A phenylalanine on a surface loop sat at the centre of the binding site, ringed by side chains from both chains of an antibody Fv. It belonged to the target, the PI-PLC X-box domain of 1-phosphatidylinositol 4,5-bisphosphate phosphodiesterase 1 from Saccharomyces cerevisiae.

Target sequence: YSKPLNHYFIASSHNTYLLGKQIAETPSVEGYIQVLQQGCRCVEIDIWDGENGPVVCHGFLTSAIPLKTVIRVIKKYAFITSPYPLIISLEINCNKDNQKLASLIMREVLAEQLYFVGTRTDKLPSPRELKHKILLKSK

Starting binder: VH: EVQLVQSGAEVKKPGASVKVSCKASGYISLDDAIHWVRQAPGQGLEWIGGILLLYGATIYRRKFQGRVTMTADTSTSTVYMELSSLRSEDTAVYYCARQYGYYFDYWGQGTLVTVSS VL: DVQVTQSPSSLSASVGDRVTITCRSSQSPLIVDGISQLSWYLHKPGKAPQLLIYEASNRASGVPDRFSGSGSGTDFTLTISSLQPEDFATYYCMQVTKTSGTFGQGTKVEIK

Predicted structure:
């Protein structure tokens, strides 16, 4: 029984607290690799409907990548340059079924690295306490 | 050169569904997207949505969300648009168009769908 | 929601006239490498629409030199320098965002 993605979302006000570097949406797997290698601590993902599950789509259908592929790449490169938390900023443009699949993908691939907000309402741990954690944010 | 050939005209009752096909011939890639645009009598062009052949990624105009489904059969280079819960205002000519970059460079011949009781 | 308004909605003109059609949008179209993603189409009854201009100012293959596009931001213009008999049609601009395409309401160019 997977939890909805919004159970993992941090408040948008926490961005300033955690972020050194922001990054624009990238069009490819290579783009995500390059920006993570450059030390970015926030990546943007736009999630859309695909025929066999959610995809990350670059604007107006100019490219698409399976969400699972993108999340695997992010996991692989998240902490190569920094142990400090990585934020994934999500725009959800898919139907409810694909939202459930996206939640499952995030949980399965990111596993223990995925920060769970739980019952906390207004307090986020220090960046040091969040080392090697991946945080989700709604756009 | 790409050519888009659409299925023939349809006559439907209100509440029914219609499925229009668009077959691409010539060079077409999985990285290509096909869009659907309609024109109701006396009206302008209206974008409905599109599908990228690769992974079947879709976008729909909000007005049609929940009533339109686009699918692709990459083995035959054919895209389908299904519009459900038809109303008389859905009477229109439906065009498919290939996206290149951010514009529509090739268009199908159009399919007249008439919804009448 | 993006709103795209063309002006005029219709016009009457003679062969040889210079025709100017404007397209104004409630927000800027998507910009890719500094280029506004706005396109222009010609549509005649009983025929499929035809691409005229892409990326605001580039003529599509086979489109005569009398057609030109210009503009930036939220304001764009299609110009026909010397109207020909085959140019009597309805013209549409279309702009895109990451998630949508929006056509203007159209401009009908009629013979005077």

All structures and outcomes here were computed, so they are plausible predictions that no measurement has verified. HC and LC mark the binder's heavy and light chains, each numbered sequentially. Every candidate was made from the incumbent, the best design so far.

## Candidate 1

LC Q37H/A60F changed two residues with no lasting target contact. With this pair included, predicted binding tracked the incumbent closely, and the starting design stayed. Neither replacement engaged the target, which probably explained the indifference.

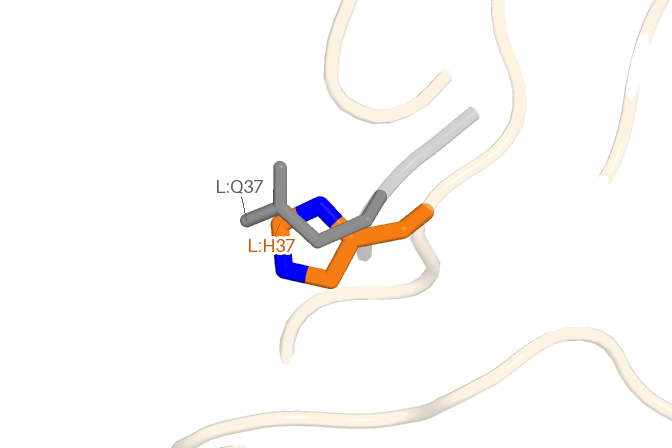
LC Q37H, with the old side chain gray and the new orange; target residues, otherwise blue, lay too far away to draw. Only one of the repeated predictions is pictured each time, with dashes for its possible hydrogen bonds; the discussion ignores those that don't recur across predictions.

## Candidate 2

HC Y55F/A57V altered a tyrosine lying against target Ala64, Ile65 and Pro66, and an alanine that only grazed the surface. The pair seemed to help modelled binding and was carried forward.

HC Phe55 kept the backbone hydrogen bond to target Glu51 and covered target Val55, Ala64 and Pro66. HC Val57 reached target Trp48, Cys57 and Leu61. Filling this hydrophobic patch plausibly outweighed a lost backbone bond between HC Thr58 and target Asp49.

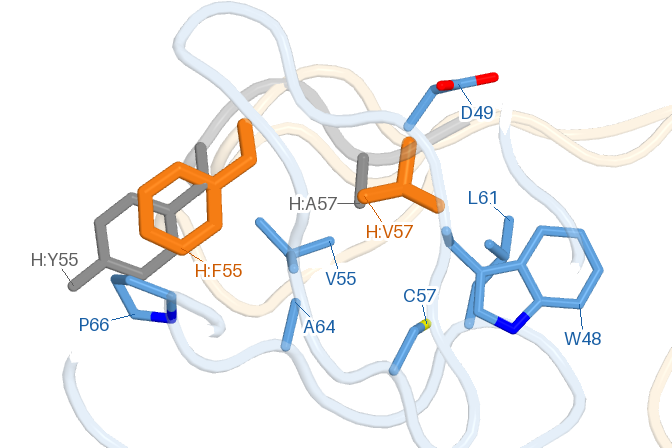
HC Y55F/A57V among target Trp48, Val55, Cys57, Leu61, Ala64 and Pro66.

## Candidate 3

HC D31H/A33H replaced an aspartate that brushed target Thr62 and an alanine resting on target Leu61. With both installed, the binder was predicted to be far inferior and was dropped. No reliable pose emerged, though a histidine ring may have been too large for the alanine's space.

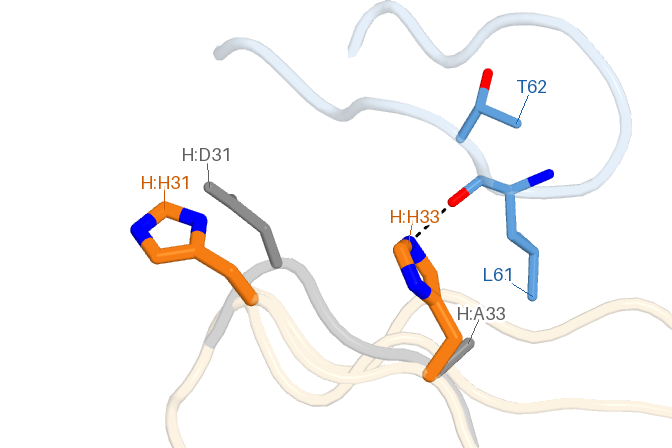
HC D31H/A33H beside target Leu61 and Thr62.

## Candidate 4

HC A33S/L53M changed the same alanine on target Leu61, plus a leucine outside the interface. This variant's computed binding was slightly stronger, making it the incumbent.

HC Ser33 still lay against target Leu61 and added a hydrogen bond to its backbone, while HC Met53 stayed unengaged. The hydroxyl, which adds little bulk, was the likelier contributor, although it was not tested alone.

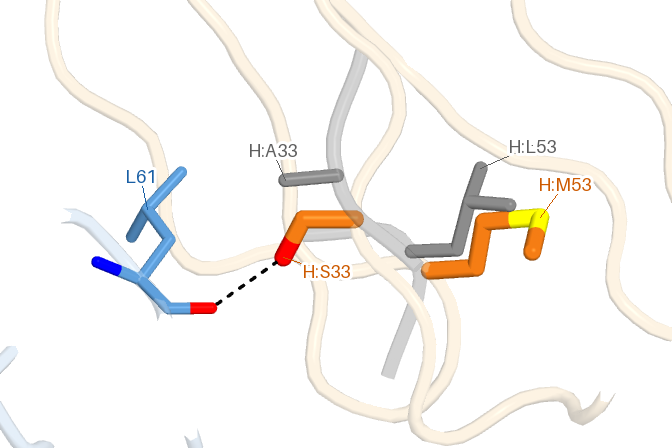
HC A33S/L53M with target Leu61.

## Candidate 5

LC T97D/G101A altered two residues at the fringe of target Phe60, the central phenylalanine. Afterwards the binder was expected to hold on about as tightly as the incumbent, which remained. LC Ala101 met the ring while HC Trp47 lost it, suggesting an even trade.

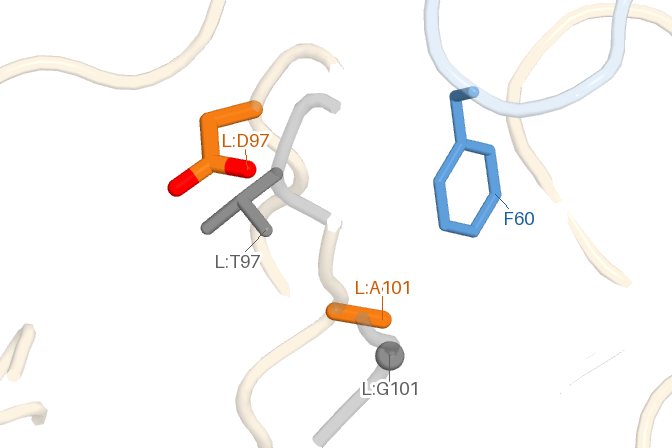
LC T97D/G101A near target Phe60.

## Candidate 6

LC I31Q/T97D exchanged an isoleucine lacking stable contacts and the threonine skimming target Phe60. Predicted binding was essentially the same, and neither mutation was kept. The new polar groups found no partners, apparently leaving the interface as it was.

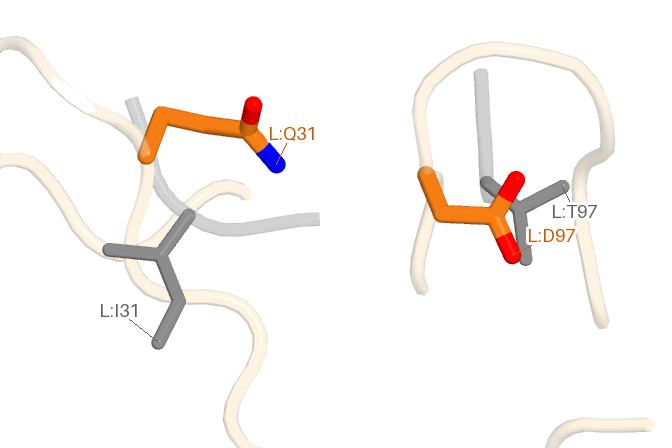
LC I31Q/T97D, with no target residue near enough to draw.

## Candidate 7

HC F55Y restored tyrosine over target Val55, Ala64 and Pro66, while LC G101A replaced the glycine bordering target Phe60. With these included, modelled binding stayed close to the incumbent's, and nothing was adopted.

Tyrosine made the phenylalanine's contacts, and LC Ala101 again took over from HC Trp47 on target Phe60. Either ring seemed acceptable at HC 55, pointing to HC A57V as the likelier source of candidate 2's gain.

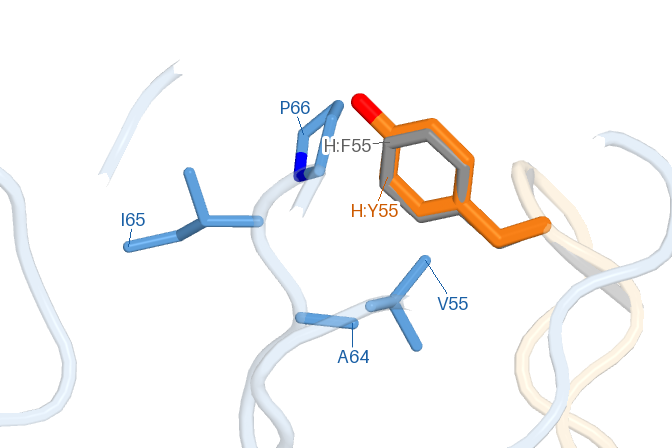
HC F55Y against target Val55, Ala64, Ile65 and Pro66.

## Candidate 8

LC V96W/K98W replaced a valine touching target Phe60 and a lysine that lay on target Gly59 and shared a backbone hydrogen bond with Phe60. The pair seemed to hurt predicted binding severely and was discarded. The complex could not be placed with confidence; two tryptophans may have overcrowded the space around the loop.

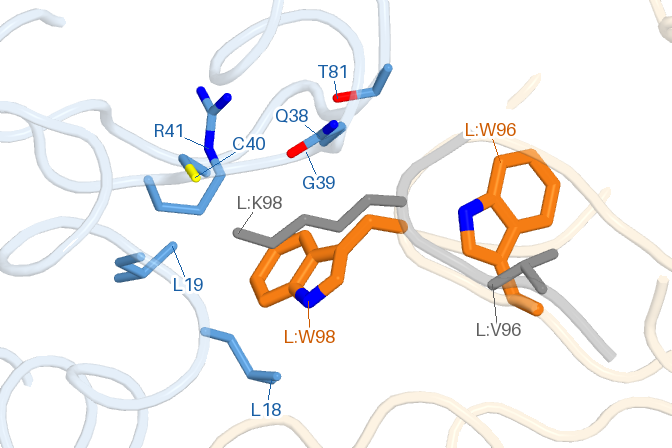
LC V96W/K98W, with the old binder overlaid on the new pose near target Leu18, Leu19, Gln38 and Arg41.

## Candidate 9

HC F55W/Q99L changed the ring over target Val55, Ala64 and Pro66, and a glutamine that touched target Phe60 and hydrogen-bonded to its backbone. With both installed, the binder was modelled as inferior and set aside.

HC Trp55 kept its contacts and added a bond to the backbone of target Ala64. HC Leu99 touched target Phe60 and Thr62, but its side chain could not hydrogen-bond, the more probable cost. HC Tyr102 also left Phe60.

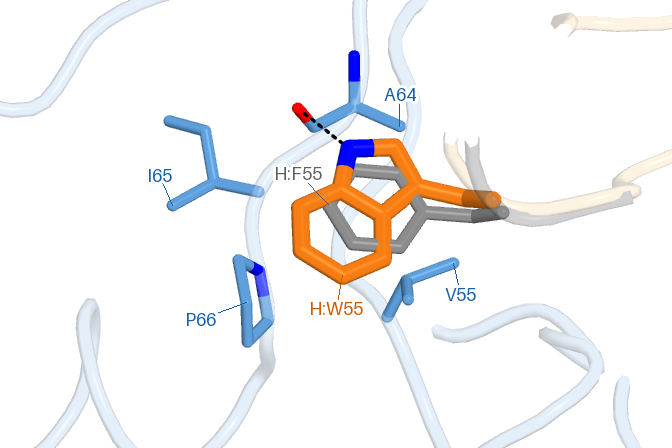
HC F55W over target Val55, Ala64, Ile65 and Pro66.

## Candidate 10

HC I59K/Q99M replaced that glutamine and an isoleucine nestled among target Trp48, Phe60 and Leu61. This variant's predicted binding was far weaker, so the incumbent stood.

HC Lys59 bonded to the backbone of target Gly59 but lost Phe60, as did HC Phe104, and HC Met99 lacked the glutamine's hydrogen bond. Putting a charge in a hydrophobic cluster probably compounded that loss.

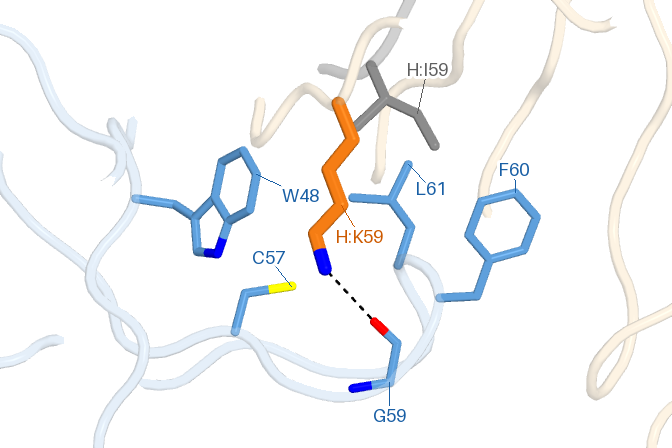
HC I59K among target Trp48, Cys57, Gly59, Phe60 and Leu61.

## Candidate 11

HC F55Y/Q99E revisited the ring beside target Pro66 and the glutamine bonded to target Phe60. Afterwards the binder was expected to hold on more loosely, and it was not retained.

HC Glu99 touched target Phe60 and Thr62 without the backbone bond. Since the tyrosine had been tolerated before, glutamate was the likely cause: it has glutamine's shape but carries a charge and lacks the amide donor.

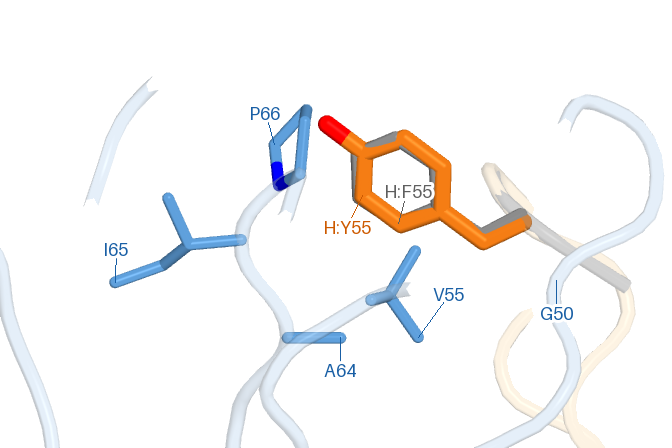
HC F55Y near target Gly50, Val55, Ala64, Ile65 and Pro66.

## Candidate 12

HC L54K and LC I35K replaced two hydrophobic residues with no persistent target contact. Computed binding was slightly stronger, and both joined the incumbent. Neither lysine settled against the target, so the contacts did not explain the gain.

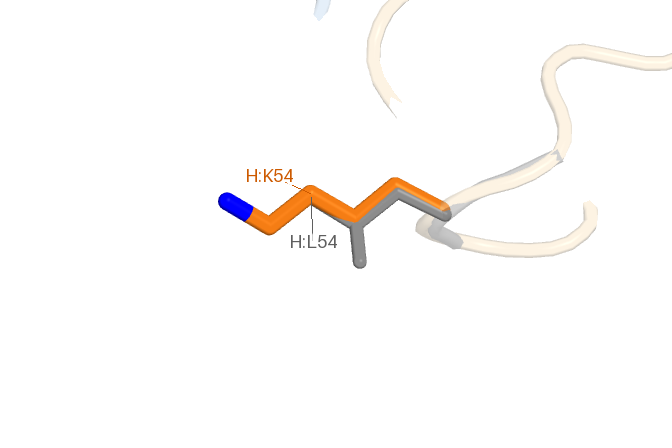
HC L54K, with the old binder overlaid on the new pose and no target residue within drawing range.

## Candidate 13

HC S33F/G56F replaced the serine bonded to target Leu61 and a glycine grazing target Asp49 and Glu51. With these included, the binder was predicted to fall far short of the incumbent and was rejected. Its pose was uncertain, but large rings at two formerly small positions could have obstructed the approach.

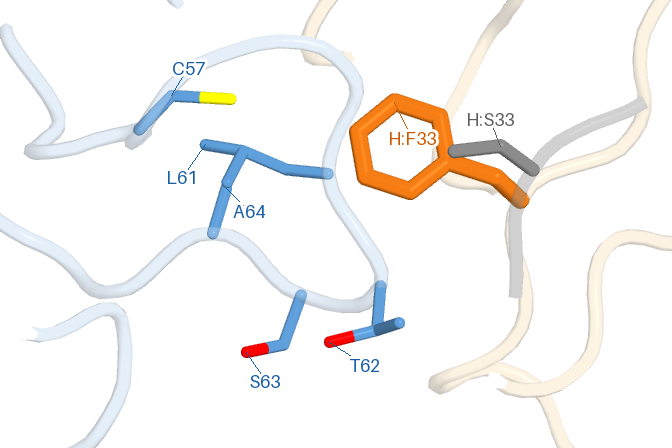
HC S33F beside target Cys57, Leu61, Thr62, Ser63 and Ala64.

## Candidate 14

HC S33M/F55W changed that serine and the ring covering target Val55, Ala64 and Pro66. The pair appeared to damage modelled binding badly and was dropped. No dependable pose resulted. Because HC Trp55 had fitted in candidate 9, suspicion fell on the long methionine.

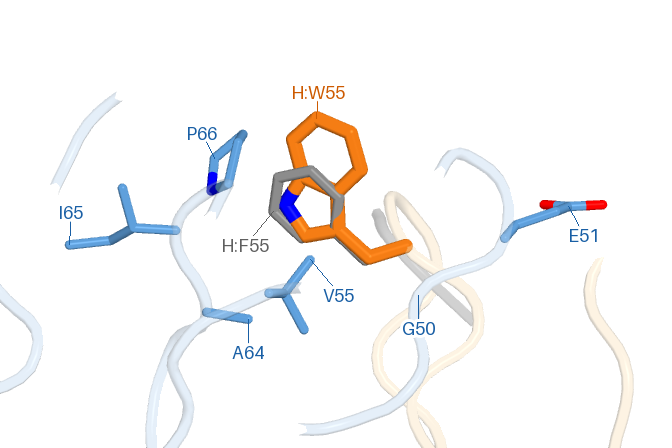
HC F55W with target Glu51, Val55, Ala64 and Pro66.

## Candidate 15

HC D31T and LC G101A altered an aspartate by then clear of the target and the glycine edging target Phe60. With both installed, the binder was predicted to be equivalent, leaving the incumbent in place.

LC Ala101 again gained Phe60 as HC Trp47 lost it. New contacts with target Glu25 may have offset LC Thr99 parting from target Trp48.

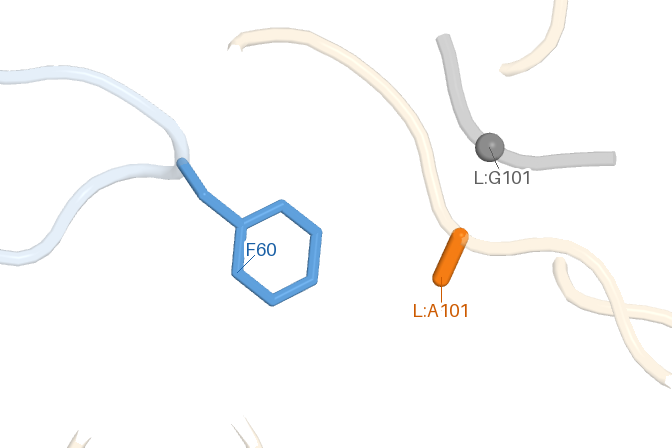
LC G101A next to target Phe60.

## Candidate 16

HC L52M and LC S100W replaced a leucine spanning target Leu61, Ser63 and Ala64, and a serine scarcely reaching target Phe60. This variant's computed binding was weaker, and it was passed over.

HC Met52 lost target Leu61, while LC Trp100 remained marginal despite its size. Branched leucine may have fitted better, though the two effects were not separated.

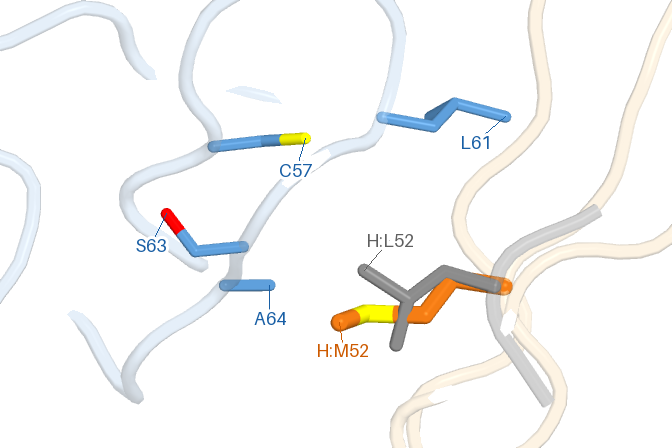
HC L52M against target Cys57, Leu61, Ser63 and Ala64.

## Candidate 17

HC S33V and LC D33K changed the serine bonded to target Leu61 and an aspartate without a regular target partner. Afterwards the binder was expected to grip more loosely, so the incumbent remained.

HC Val33 still touched Leu61 but offered no hydrogen bond, and LC Lys33 stayed unengaged. As alanine had served reasonably at HC 33 without that bond, valine's branching probably mattered too.

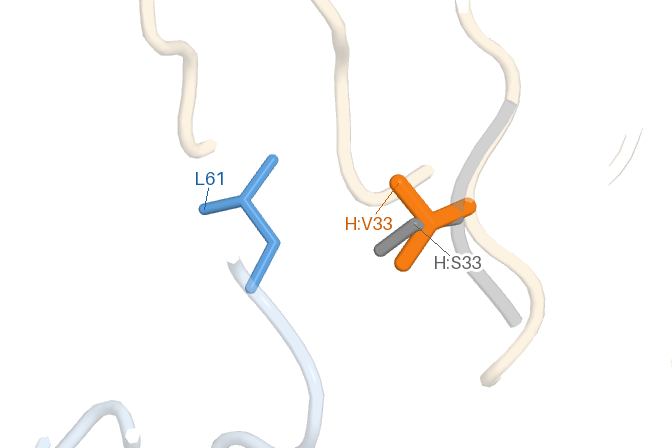
HC S33V beside target Leu61.

## Candidate 18

HC V57F/T58M replaced the valine on target Trp48 and Leu61, and a threonine brushing Trp48. Predicted binding was far weaker, and the pair was discarded.

HC Phe57 reached target Trp48, Cys57 and Leu61, but HC Phe55 lost both target Pro66 and its backbone bond to target Glu51. The added bulk seemed to have levered the binder's loop out of position.

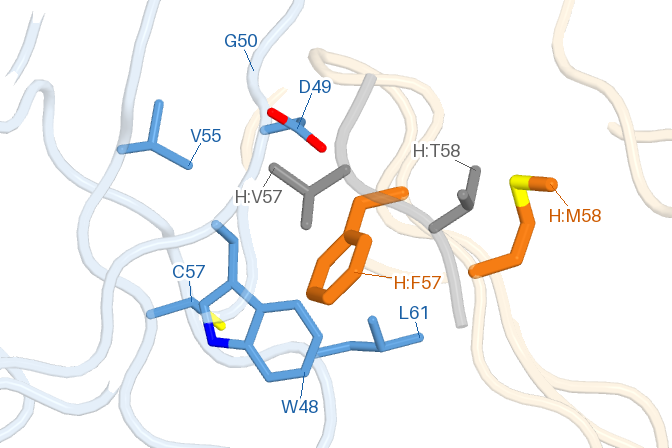
HC V57F/T58M among target Trp48, Asp49, Val55, Cys57 and Leu61.

## Candidate 19

HC Y100G removed an unengaged tyrosine, and LC K98E reversed the charge of a lysine salt-bridged to target Asp46 and Glu91 and close to target Lys139. With these included, modelled binding roughly matched the incumbent's, and neither was kept.

LC Glu98 lost the bridges and sat near target Glu25 and Asp46, both acidic, yet retained the backbone bond to target Phe60. The contacts did not readily explain this tolerance; perhaps the backbone mattered more than the charge.

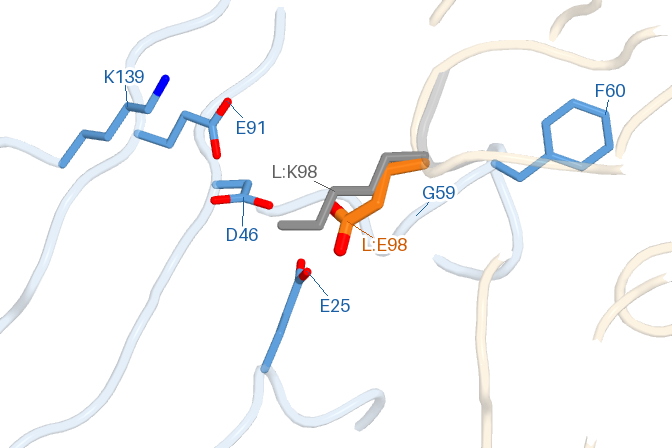
LC K98E with target Glu25, Asp46, Phe60, Glu91 and Lys139.

## The resulting design

The best design was candidate 12, carrying HC A33S/L53M/L54K/Y55F/A57V and LC I35K. It was predicted to bind far better than the start, with moderate confidence in its interface.

Final binder: VH: EVQLVQSGAEVKKPGASVKVSCKASGYISLDDSIHWVRQAPGQGLEWIGGILMKFGVTIYRRKFQGRVTMTADTSTSTVYMELSSLRSEDTAVYYCARQYGYYFDYWGQGTLVTVSS VL: DVQVTQSPSSLSASVGDRVTITCRSSQSPLIVDGKSQLSWYLHKPGKAPQLLIYEASNRASGVPDRFSGSGSGTDFTLTISSLQPEDFATYYCMQVTKTSGTFGQGTKVEIK

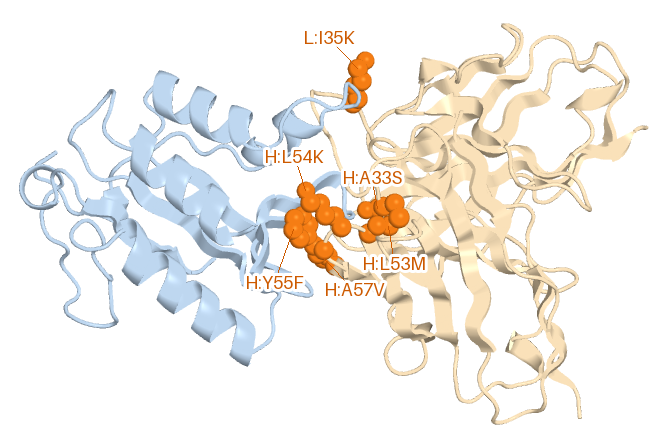
The whole final complex, with the target pale blue, the binder pale orange and side chains differing from the start as orange spheres.

The predictions favored a close, largely hydrophobic fit around target Phe60 and Leu61. HC His35, Trp47, Ile59, Tyr102 and Phe104 and LC Val96 surrounded the phenylalanine, while HC Leu52, Val57 and Ile59 supplied branched side chains for the leucine. Hydrogen bonds to that loop's backbone came from HC Ser33, HC Gln99 and the main chain of LC Lys98.

The preferred side chains were a small one at HC 33, ideally serine, glutamine at HC 99, valine at HC 57 beside target Trp48, and phenylalanine or tyrosine at HC 55 over target Ala64 and Pro66. Positive charge at LC 98 appeared dispensable. Although paired mutations left individual blame uncertain, the predictions argued against anything larger than serine at HC 33, extra bulk at HC 56 to 58, tryptophans together at LC 96 and 98, charge at HC 59, and giving up the amide at HC 99.